Side-chain chemistry at a nanobody interface with an ArsR family regulator

A protein surface that mixes charged, polar and nonpolar groups poses a problem of compensation. A binder strips water from whatever it covers, so it must replace lost hydrogen bonds while also fitting the shape beneath. Our site is such a surface, on a DNA-binding transcriptional regulator of the ArsR family from Actinomycetes, and the binder is a 120-residue nanobody. All structures and binding outcomes here are computed rather than measured.

Target sequence: MGRHEETWLPQPELDEIDVGTVLQSLADPMRLRIVRLLDEVGESTCTALDLPVKISTVSHHMNQLRHNGLVSTRLLGASRPSRLRRADLERRFPGLLDAIIKAAPPRPAATHQAEPDPPPRGAAAAPHGVA

Starting nanobody: QVQLVESGGGMVQPGGSLRLSCAASGFTGKVLEDSWVRRAPGKGPEWVSDIDADPGSTWYADSVKGRFTISRDNAKNTLYLQMNSLKPEDTALYYCARYEANDDYAHIHWGQGTQVTVSS

A model of the two together, with the target as the first chain:
């Protein structure tokens, strides 16, 4: 069992992230909205982002953002919280993310729900992060 | 109740092959992604391969590219991992994981694991 270590889901290496992929990803209004919310709150699960669509829709877009290199997702019990790869994207494409977020129209207000307390072990115990 | 049951593990010599299976049952939400994850003794989990539910794109860790193949049979609700050219470093407990979402939550579910041991 040992100490908890952060476990990150697969994501592209920094030099594999293409600017066209970033632009294509953020052209979708839902993905742009998710990115703006993550920029505000830092890290969130799909369930904690209170968006006016099904959680399965948010989860699909979050997975696309991870595969395209815009978010990192970590394992936390049964949950998969995500955060922007802000430092990585700034290093790879200086100023790009900020320019896109700043140029986007004002979004409708969305409430960020408080996350439930995480499971105690941080999902380290395999196969069950159950502890 | 959701369930993932791995099978197909065992002992094999270096250079050998194994095919792992993961039978899924009881899932009522939208399946977003299935994965094979391994845990070597004393180490944390390592994602080996993923397959998206839509469009079915695959991903492999660099350490297994060209040797392992993930696939899914939706009619049988079964995930597979074909492992060829096995090396001692592939020795681990192999788990399947399913990312499922419904109207209330999106969660990863885990199987119990199947042991793969590669040694002379």
């Amino acid at each position: 069992m040992g100490r908890h270590e952060e476990t990150w889901l697969p994501q592209p290496e920094l030099d594999e992230i293409d600017v066209g992929t970033v632009l294509q990803s953020l052209a979708d209004p839902m993905r742009l909205r998710i990115v703006r919310l993550l920029d505000e709150v830092g890290e969130s699960t799909c369930t904690a982002l209170d968006l006016p669509v099904k959680i399965s829709t948010v989860s699909h877009h979050m997975n696309q953002l991870r595969h395209n290199g815009l978010v990192s997702t970590r394992l936390l019990g049964a949950s998969r919280p995500s955060r922007l790869r802000r430092a990585d994207l700034e290093r790879r494409f200086p100023g790009l993310l900020d320019a896109i977020i700043k140029a986007a129209p004002p979004r409708p207000a969305a409430t960020h729900q408080a996350e439930p307390d995480p499971p105690p072990r941080g999902a380290a115990a395999a196969p069950h992060g159950v502890a | 109740q959701v369930q993932l049951v791995e099978s197909g593990g065992g002992m094999v010599q270096p250079g050998g092959s194994l095919r792992l299976s993961c039978a899924a049952s009881g899932f009522t939400g939208k399946v977003l992604e299935d994965s094979w994850v391994r845990r070597a003794p004393g180490k944390g989990p390592e994602w080996v391969s993923d397959i998206d539910a839509d469009p079915g794109s695959t991903w492999y860790a660099d350490s297994v590219k060209g040797r392992f193949t993930i696939s899914r049979d939706n009619a049988k609700n079964t995930l597979y991992l074909q492992m060829n050219s096995l090396k001692p470093e592939d020795t681990a407990l192999y788990y399947c994981a399913r990312y499922e979402a419904n109207d209330d939550y999106a969660h990863i579910h885990w199987g119990q694991g199947t042991q793969v041991t590669v040694s002379s």

Residues are numbered sequentially along each chain, without an antibody numbering scheme. Edits always belong to the binder. Each mutant is built on and compared with the template, meaning the best design so far.

1. K30E+W59L gains predicted binding strength over the starting design and becomes the template. In CDR1, position 30 rests against target S56 with either charge. In CDR2, W59 lies on target P10, whereas L59, in a shifted pose, also reaches Q11, P12 and H67. Binder E33 gains a hydrogen bond to target N63, and binder S57 gains one to target H67. With both edits and the pose changing together, neither edit can take the credit alone.

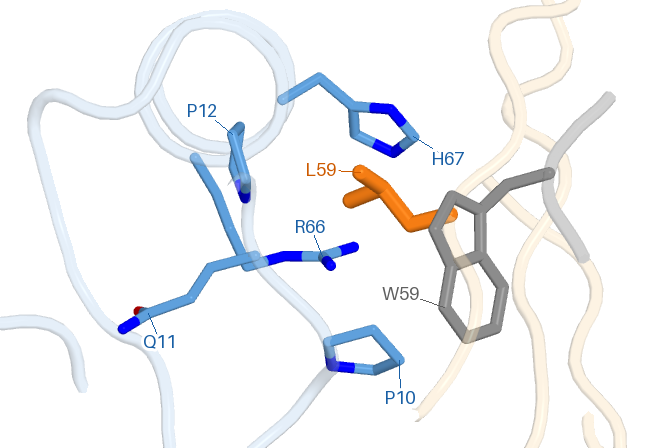
W59L beside target P10, Q11, P12, R66 and H67, with the old side chain gray, the new one orange and target residues blue. The close-ups each come from a single predicted structure, whose polar contacts are dashed; the description keeps to bonds found in a majority of the models.

2. For L59A, the prediction is greatly weakened binding, so the template stays. Leucine spans target P10 to P12 and H67, but alanine only grazes H67, and the nanobody adopts a different pose. This single edit suggests that position 59 needs enough nonpolar bulk to cover the proline-rich patch.

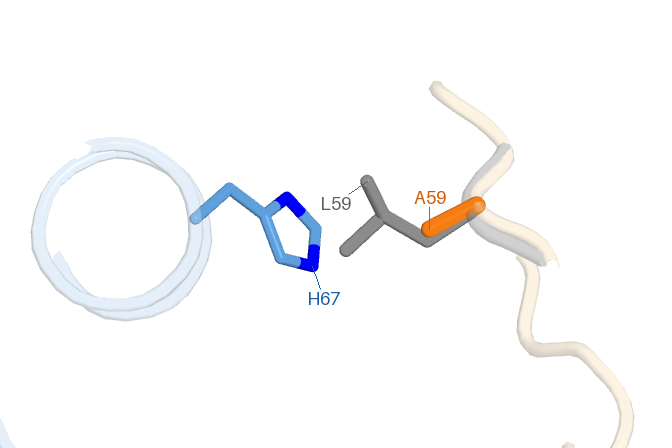
L59A near target H67, with the old binder laid onto the new pose.

3. Next comes L59W+D103E+A106D, which enhances modelled binding and is carried forward. Tryptophan covers target P10 and H67 and adds a hydrogen bond to H67 that a leucine side chain cannot make. In CDR3, position 103 leaves target K54 and just brushes T47. Binder A106 has only glancing contacts, whereas D106 hydrogen-bonds to target T45 and the backbone of C46. The pose shifts, bringing binder L32 onto target I55 and S56, and binder D52 into a hydrogen bond with target H60. The new polar contacts plausibly help, although no edit is isolated.

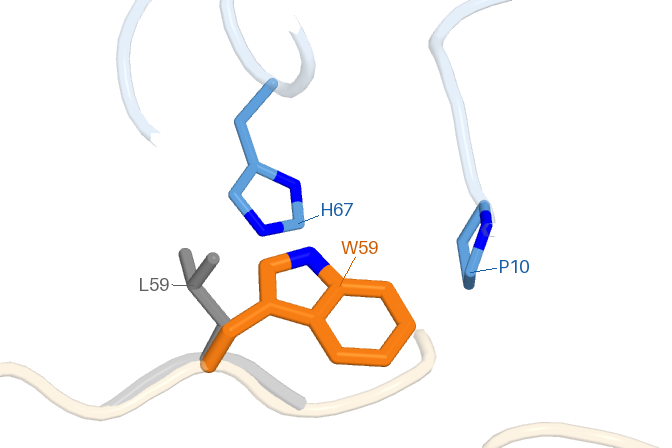
L59W with target P10 and H67, the old binder superimposed on the new pose.

4. Predicted binding strength for E33R+E103L+D104N is lower than for the template, and the mutant is set aside. In CDR1, E33 forms a salt bridge with target R80 and a hydrogen bond with N63. Arginine finds hydrogen bonds to target S59 but places its positive charge beside R80. Binder L103 has no lasting contact, and position 104 still skims target T47. Charge repulsion is the likeliest cost, though the other edits may contribute.

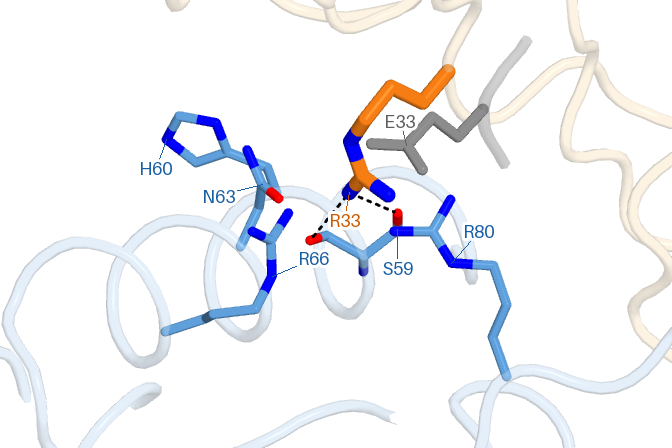
E33R among target S59, H60, N63, R66 and R80.

5. The D54R+Y99R+D106G mutant is expected to associate far less readily than the template and is dropped. Binder position 99 loses its packing against target R80, and G106 gives up the hydrogen bonds to target T45 and C46. In a different pose, the formerly peripheral position 54 of CDR2 makes a salt bridge with the target's D50 and hydrogen bonds to its backbone at L51 and V53. An attractive new contact need not repay what is lost elsewhere.

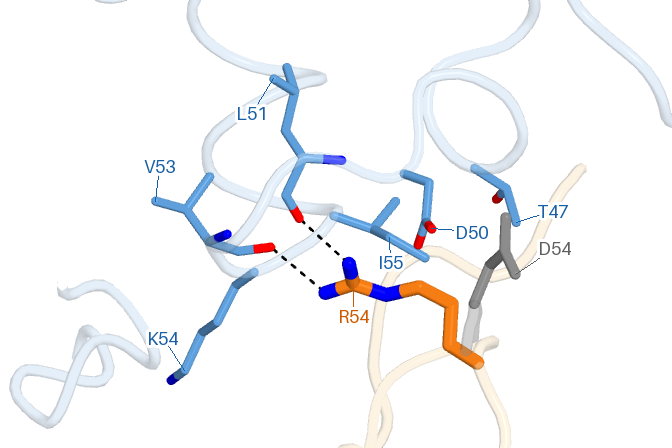
D54R near target D50, L51, V53, K54 and I55, with the old binder laid onto the new pose.

6. With L32W+D104N+H107Y, the computed interaction loses strength, and the template stands. In CDR1, W32 keeps leucine's contacts with target I55, S56 and S59 and adds C46. Binder position 104 still grazes target T47, and position 107 still lies against target A78. These contacts do not explain the decline.

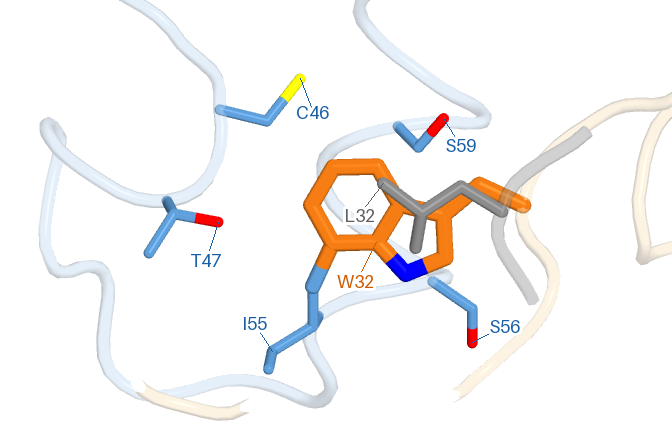
L32W against target C46, T47, I55, S56 and S59.

7. For D54K, predicted binding is severely weakened, and the edit is discarded. Binder D54 makes only light contact with target S56, T57 and H60, yet with lysine the nanobody cannot be placed reliably at all. There are therefore no new contacts to interpret. Since the mutant carrying arginine here also fares badly, we may infer that positive charge is unwelcome, perhaps because the target's K54 is nearby.

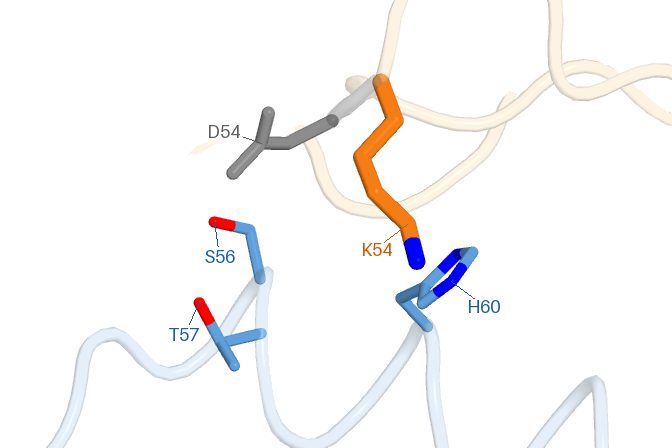
D54K near target S56, T57 and H60, with the mutant laid onto the earlier design's pose.

8. Consider D104Y: it enhances predicted binding and joins the template. Aspartate at this CDR3 position only brushes target T47, and tyrosine lightly touches both T47 and D117. The gain belongs to this edit, but such faint contacts hardly account for it. Removing a negative charge near target D117 is one possible reason, although asparagine, also neutral, appears only in combinations that fare worse.

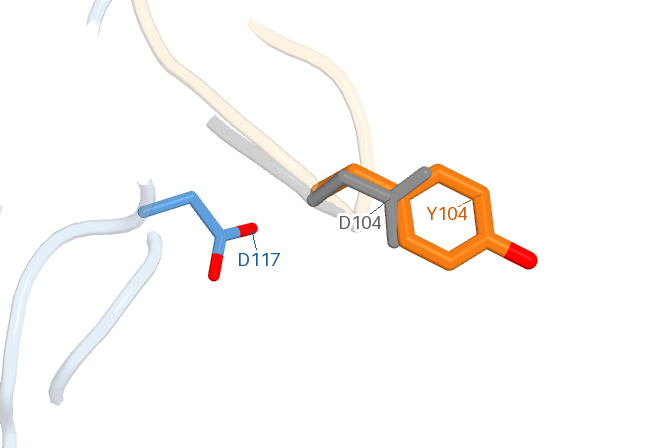
D104Y beside target D117.

9. Modelled binding strength for Y105V+H107E seems about level with the template, which is retained. Binder position 105 stays at the fringe of target T47, and glutamate at 107 rests on target A78 as histidine does. Both CDR3 positions appear tolerant of quite different chemistry, unless opposing effects cancel.

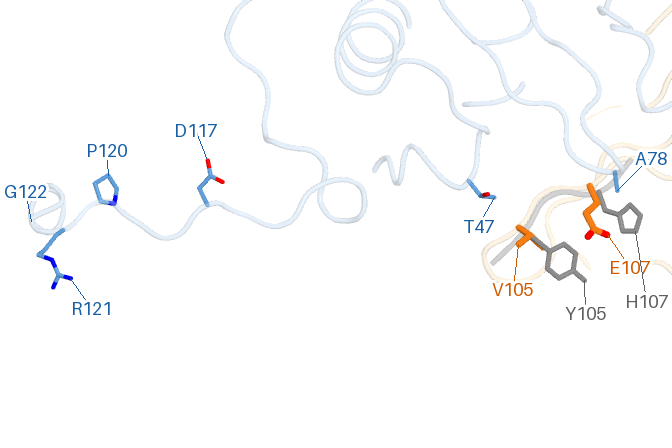
H107E and Y105V with target T47, A78, D117 and P120 to G122.

10. The W59S+Y99W+E103H mutant is predicted to associate much less readily and is not kept. Binder S59 still touches target H67 but loses the hydrogen bond to it and the packing on P10. Binder W99 extends beyond target R80 to L75, A78 and S79, while binder I108 loses contact with L75. Position 103 remains marginal. The result fits the need for bulk at 59 suggested by L59A, though crowding by W99 could also matter.

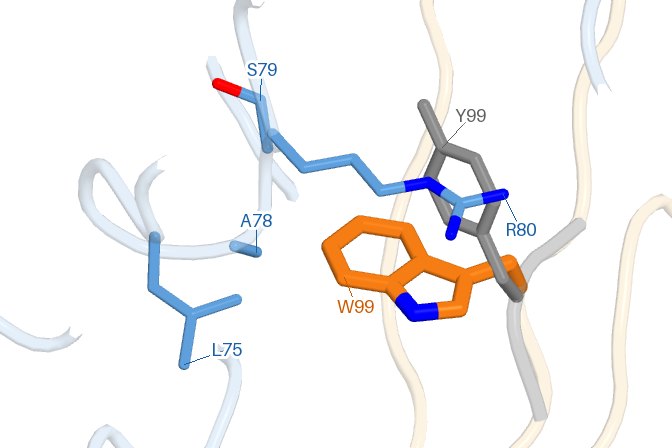
Y99W against target L75, A78, S79 and R80.

11. E33R alone loses predicted strength against the template, so glutamate stays. In this template, binder E33 bridges to both R66 and R80 of the target. Arginine forfeits those salt bridges and sits close to R80, and binder E30 loses its hydrogen bond to the backbone of target S56. New hydrogen bonds from R33 to target S59 apparently cannot compensate. Isolating the edit supports the charge argument from mutant 4.

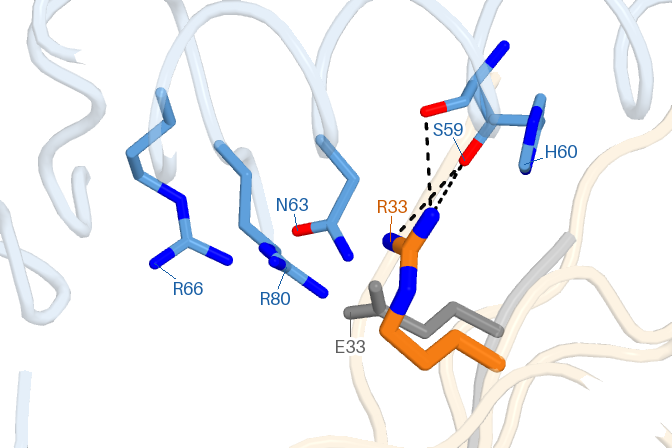
E33R with target S59, H60, N63, R66 and R80 around it.

12. For E33D+P55G+N102D, computed binding is essentially unchanged, and so the template remains. The shorter acid at 33 keeps its bonds to target N63 and R80 but no longer bridges to R66. Binder G55 loses proline's contact with target H60, and position 102 loses a backbone hydrogen bond to target T47. New packing elsewhere, including binder Y95 on target V130, may offset these losses. In this setting, aspartate seems an adequate acid at 33.

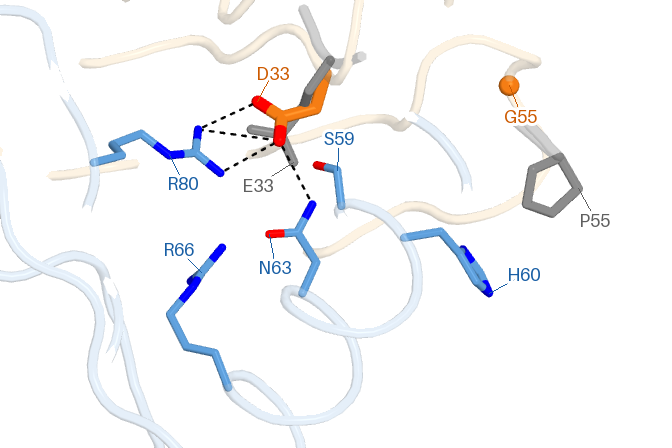
E33D and P55G near target S59, H60, N63, R66 and R80.

13. Now take E33D+D50K, which sharply diminishes predicted binding and is set aside. In CDR2, the binder's D50 forms a salt bridge with target R66 and a hydrogen bond with H67. Lysine loses both and brings positive charge up to R66. Binder D33 retains only its bridge to target R80, so R66 has lost both acidic partners. Because E33D is tolerated in mutant 12, suspicion falls mainly on D50K, possibly aggravated by the shorter acid.

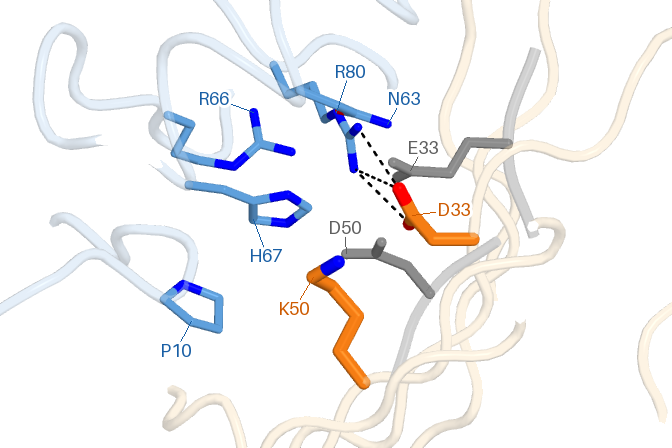
E33D and D50K among target P10, N63, R66, H67 and R80.

14. Expected binding strength for E33G+D52S+D54P is lower than for the template, which again stays. In the template, binder E33 engages target N63, R66 and R80, binder D52 hydrogen-bonds to target H60, and binder D54 now pairs with target K54. None of the replacements holds a stable contact, and the bridge from binder D50 to target R66 also goes. Thinning this polar network probably causes the decline, but the individual shares are unknown.

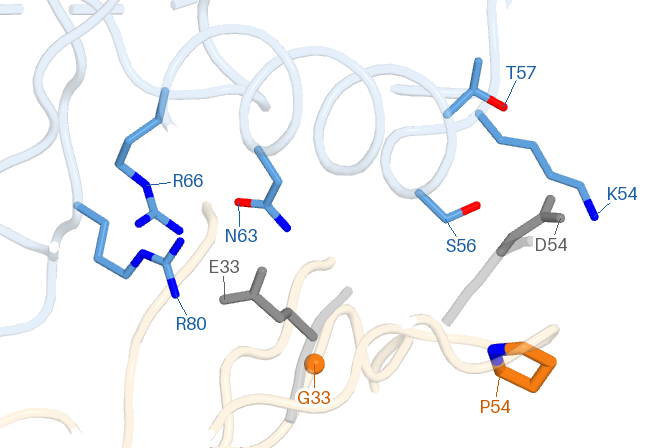
E33G and D54P with target K54, S56, T57, N63, R66 and R80.

15. The P55Y mutant is modelled to associate about as readily as the template and is not adopted. Tyrosine lies against target H60 just as proline does, and binder D54 gains a hydrogen bond to target S56. Together with the glycine in mutant 12, this suggests that position 55 of CDR2 is permissive about size.

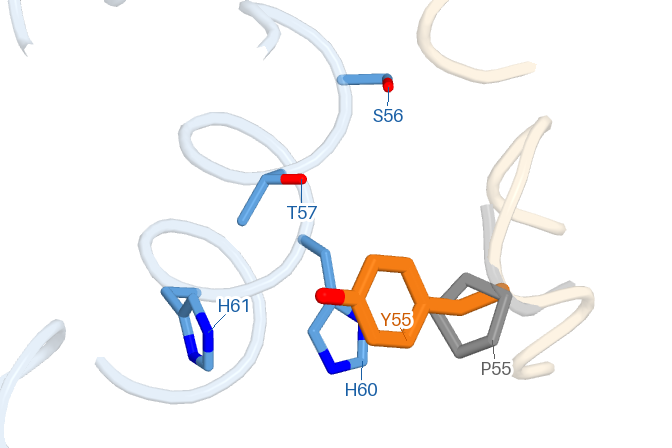
P55Y beside target S56, T57, H60 and H61.

16. With E33W+A101Y, the predicted interaction loses a great deal of strength, and neither edit is kept. Binder W33 lies against target L9, N63 and R80 without glutamate's hydrogen bond or salt bridges. In CDR3, Y101 adds target T47 to alanine's contact with I55. Meanwhile binder W59 comes off target P10, and binder H107 off target A78. Extra bulk seems a poor substitute for charge pairing, although either large ring could be disturbing the fit.

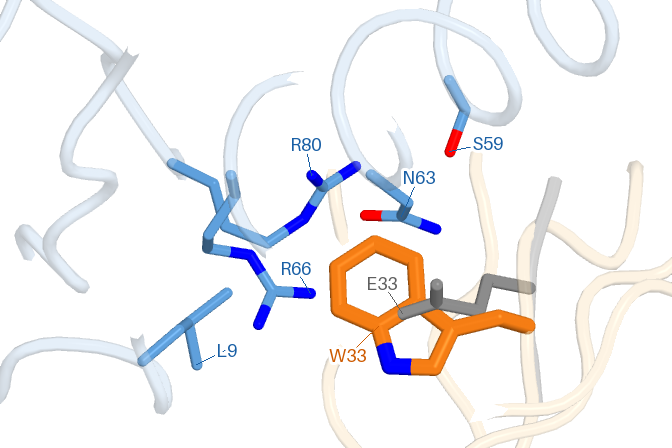
E33W among target L9, S59, N63, R66 and R80.

The best design overall is mutant 8, whose predicted binding is far better than the start's and whose interface is modelled with confidence. It carries K30E+D103E+D104Y+A106D, with position 59 back at tryptophan.

Final nanobody: QVQLVESGGGMVQPGGSLRLSCAASGFTGEVLEDSWVRRAPGKGPEWVSDIDADPGSTWYADSVKGRFTISRDNAKNTLYLQMNSLKPEDTALYYCARYEANEYYDHIHWGQGTQVTVSS

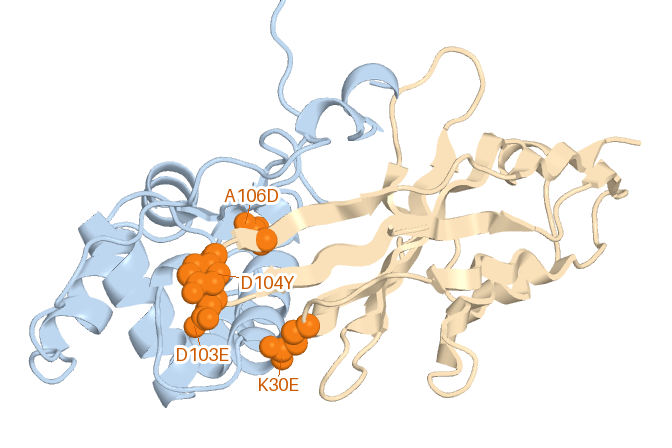
The whole final complex, with the target pale blue, the binder pale orange and side chains that differ from the start as orange spheres.

What does this target want from a binder? The predictions favor acids facing its basic and polar residues: binder E33 toward target N63, R66 and R80, binder D50 toward target R66 and H67, binder D52 toward target H60, and binder D54 toward target K54. They also favor a large nonpolar side chain at 59, tryptophan or leucine, over target P10 and H67.

In CDR3, the favored design has Y99 against target R80, I108 pairing backbones with target A78, and D106 hydrogen-bonding to target S79 and the backbone of R80. Framework W47 and W110 supply further packing. Tyrosine at 104 is favored over aspartate on its own, while E30, E103 and D106 are supported only in combinations. Binder positions 55, 105 and 107 appear to leave room for variation.

The predictions argue against positive charge at binder positions 33, 54 and probably 50, against small side chains at 59, and against trading the acidic network for bulk merely because a larger residue touches more of the target.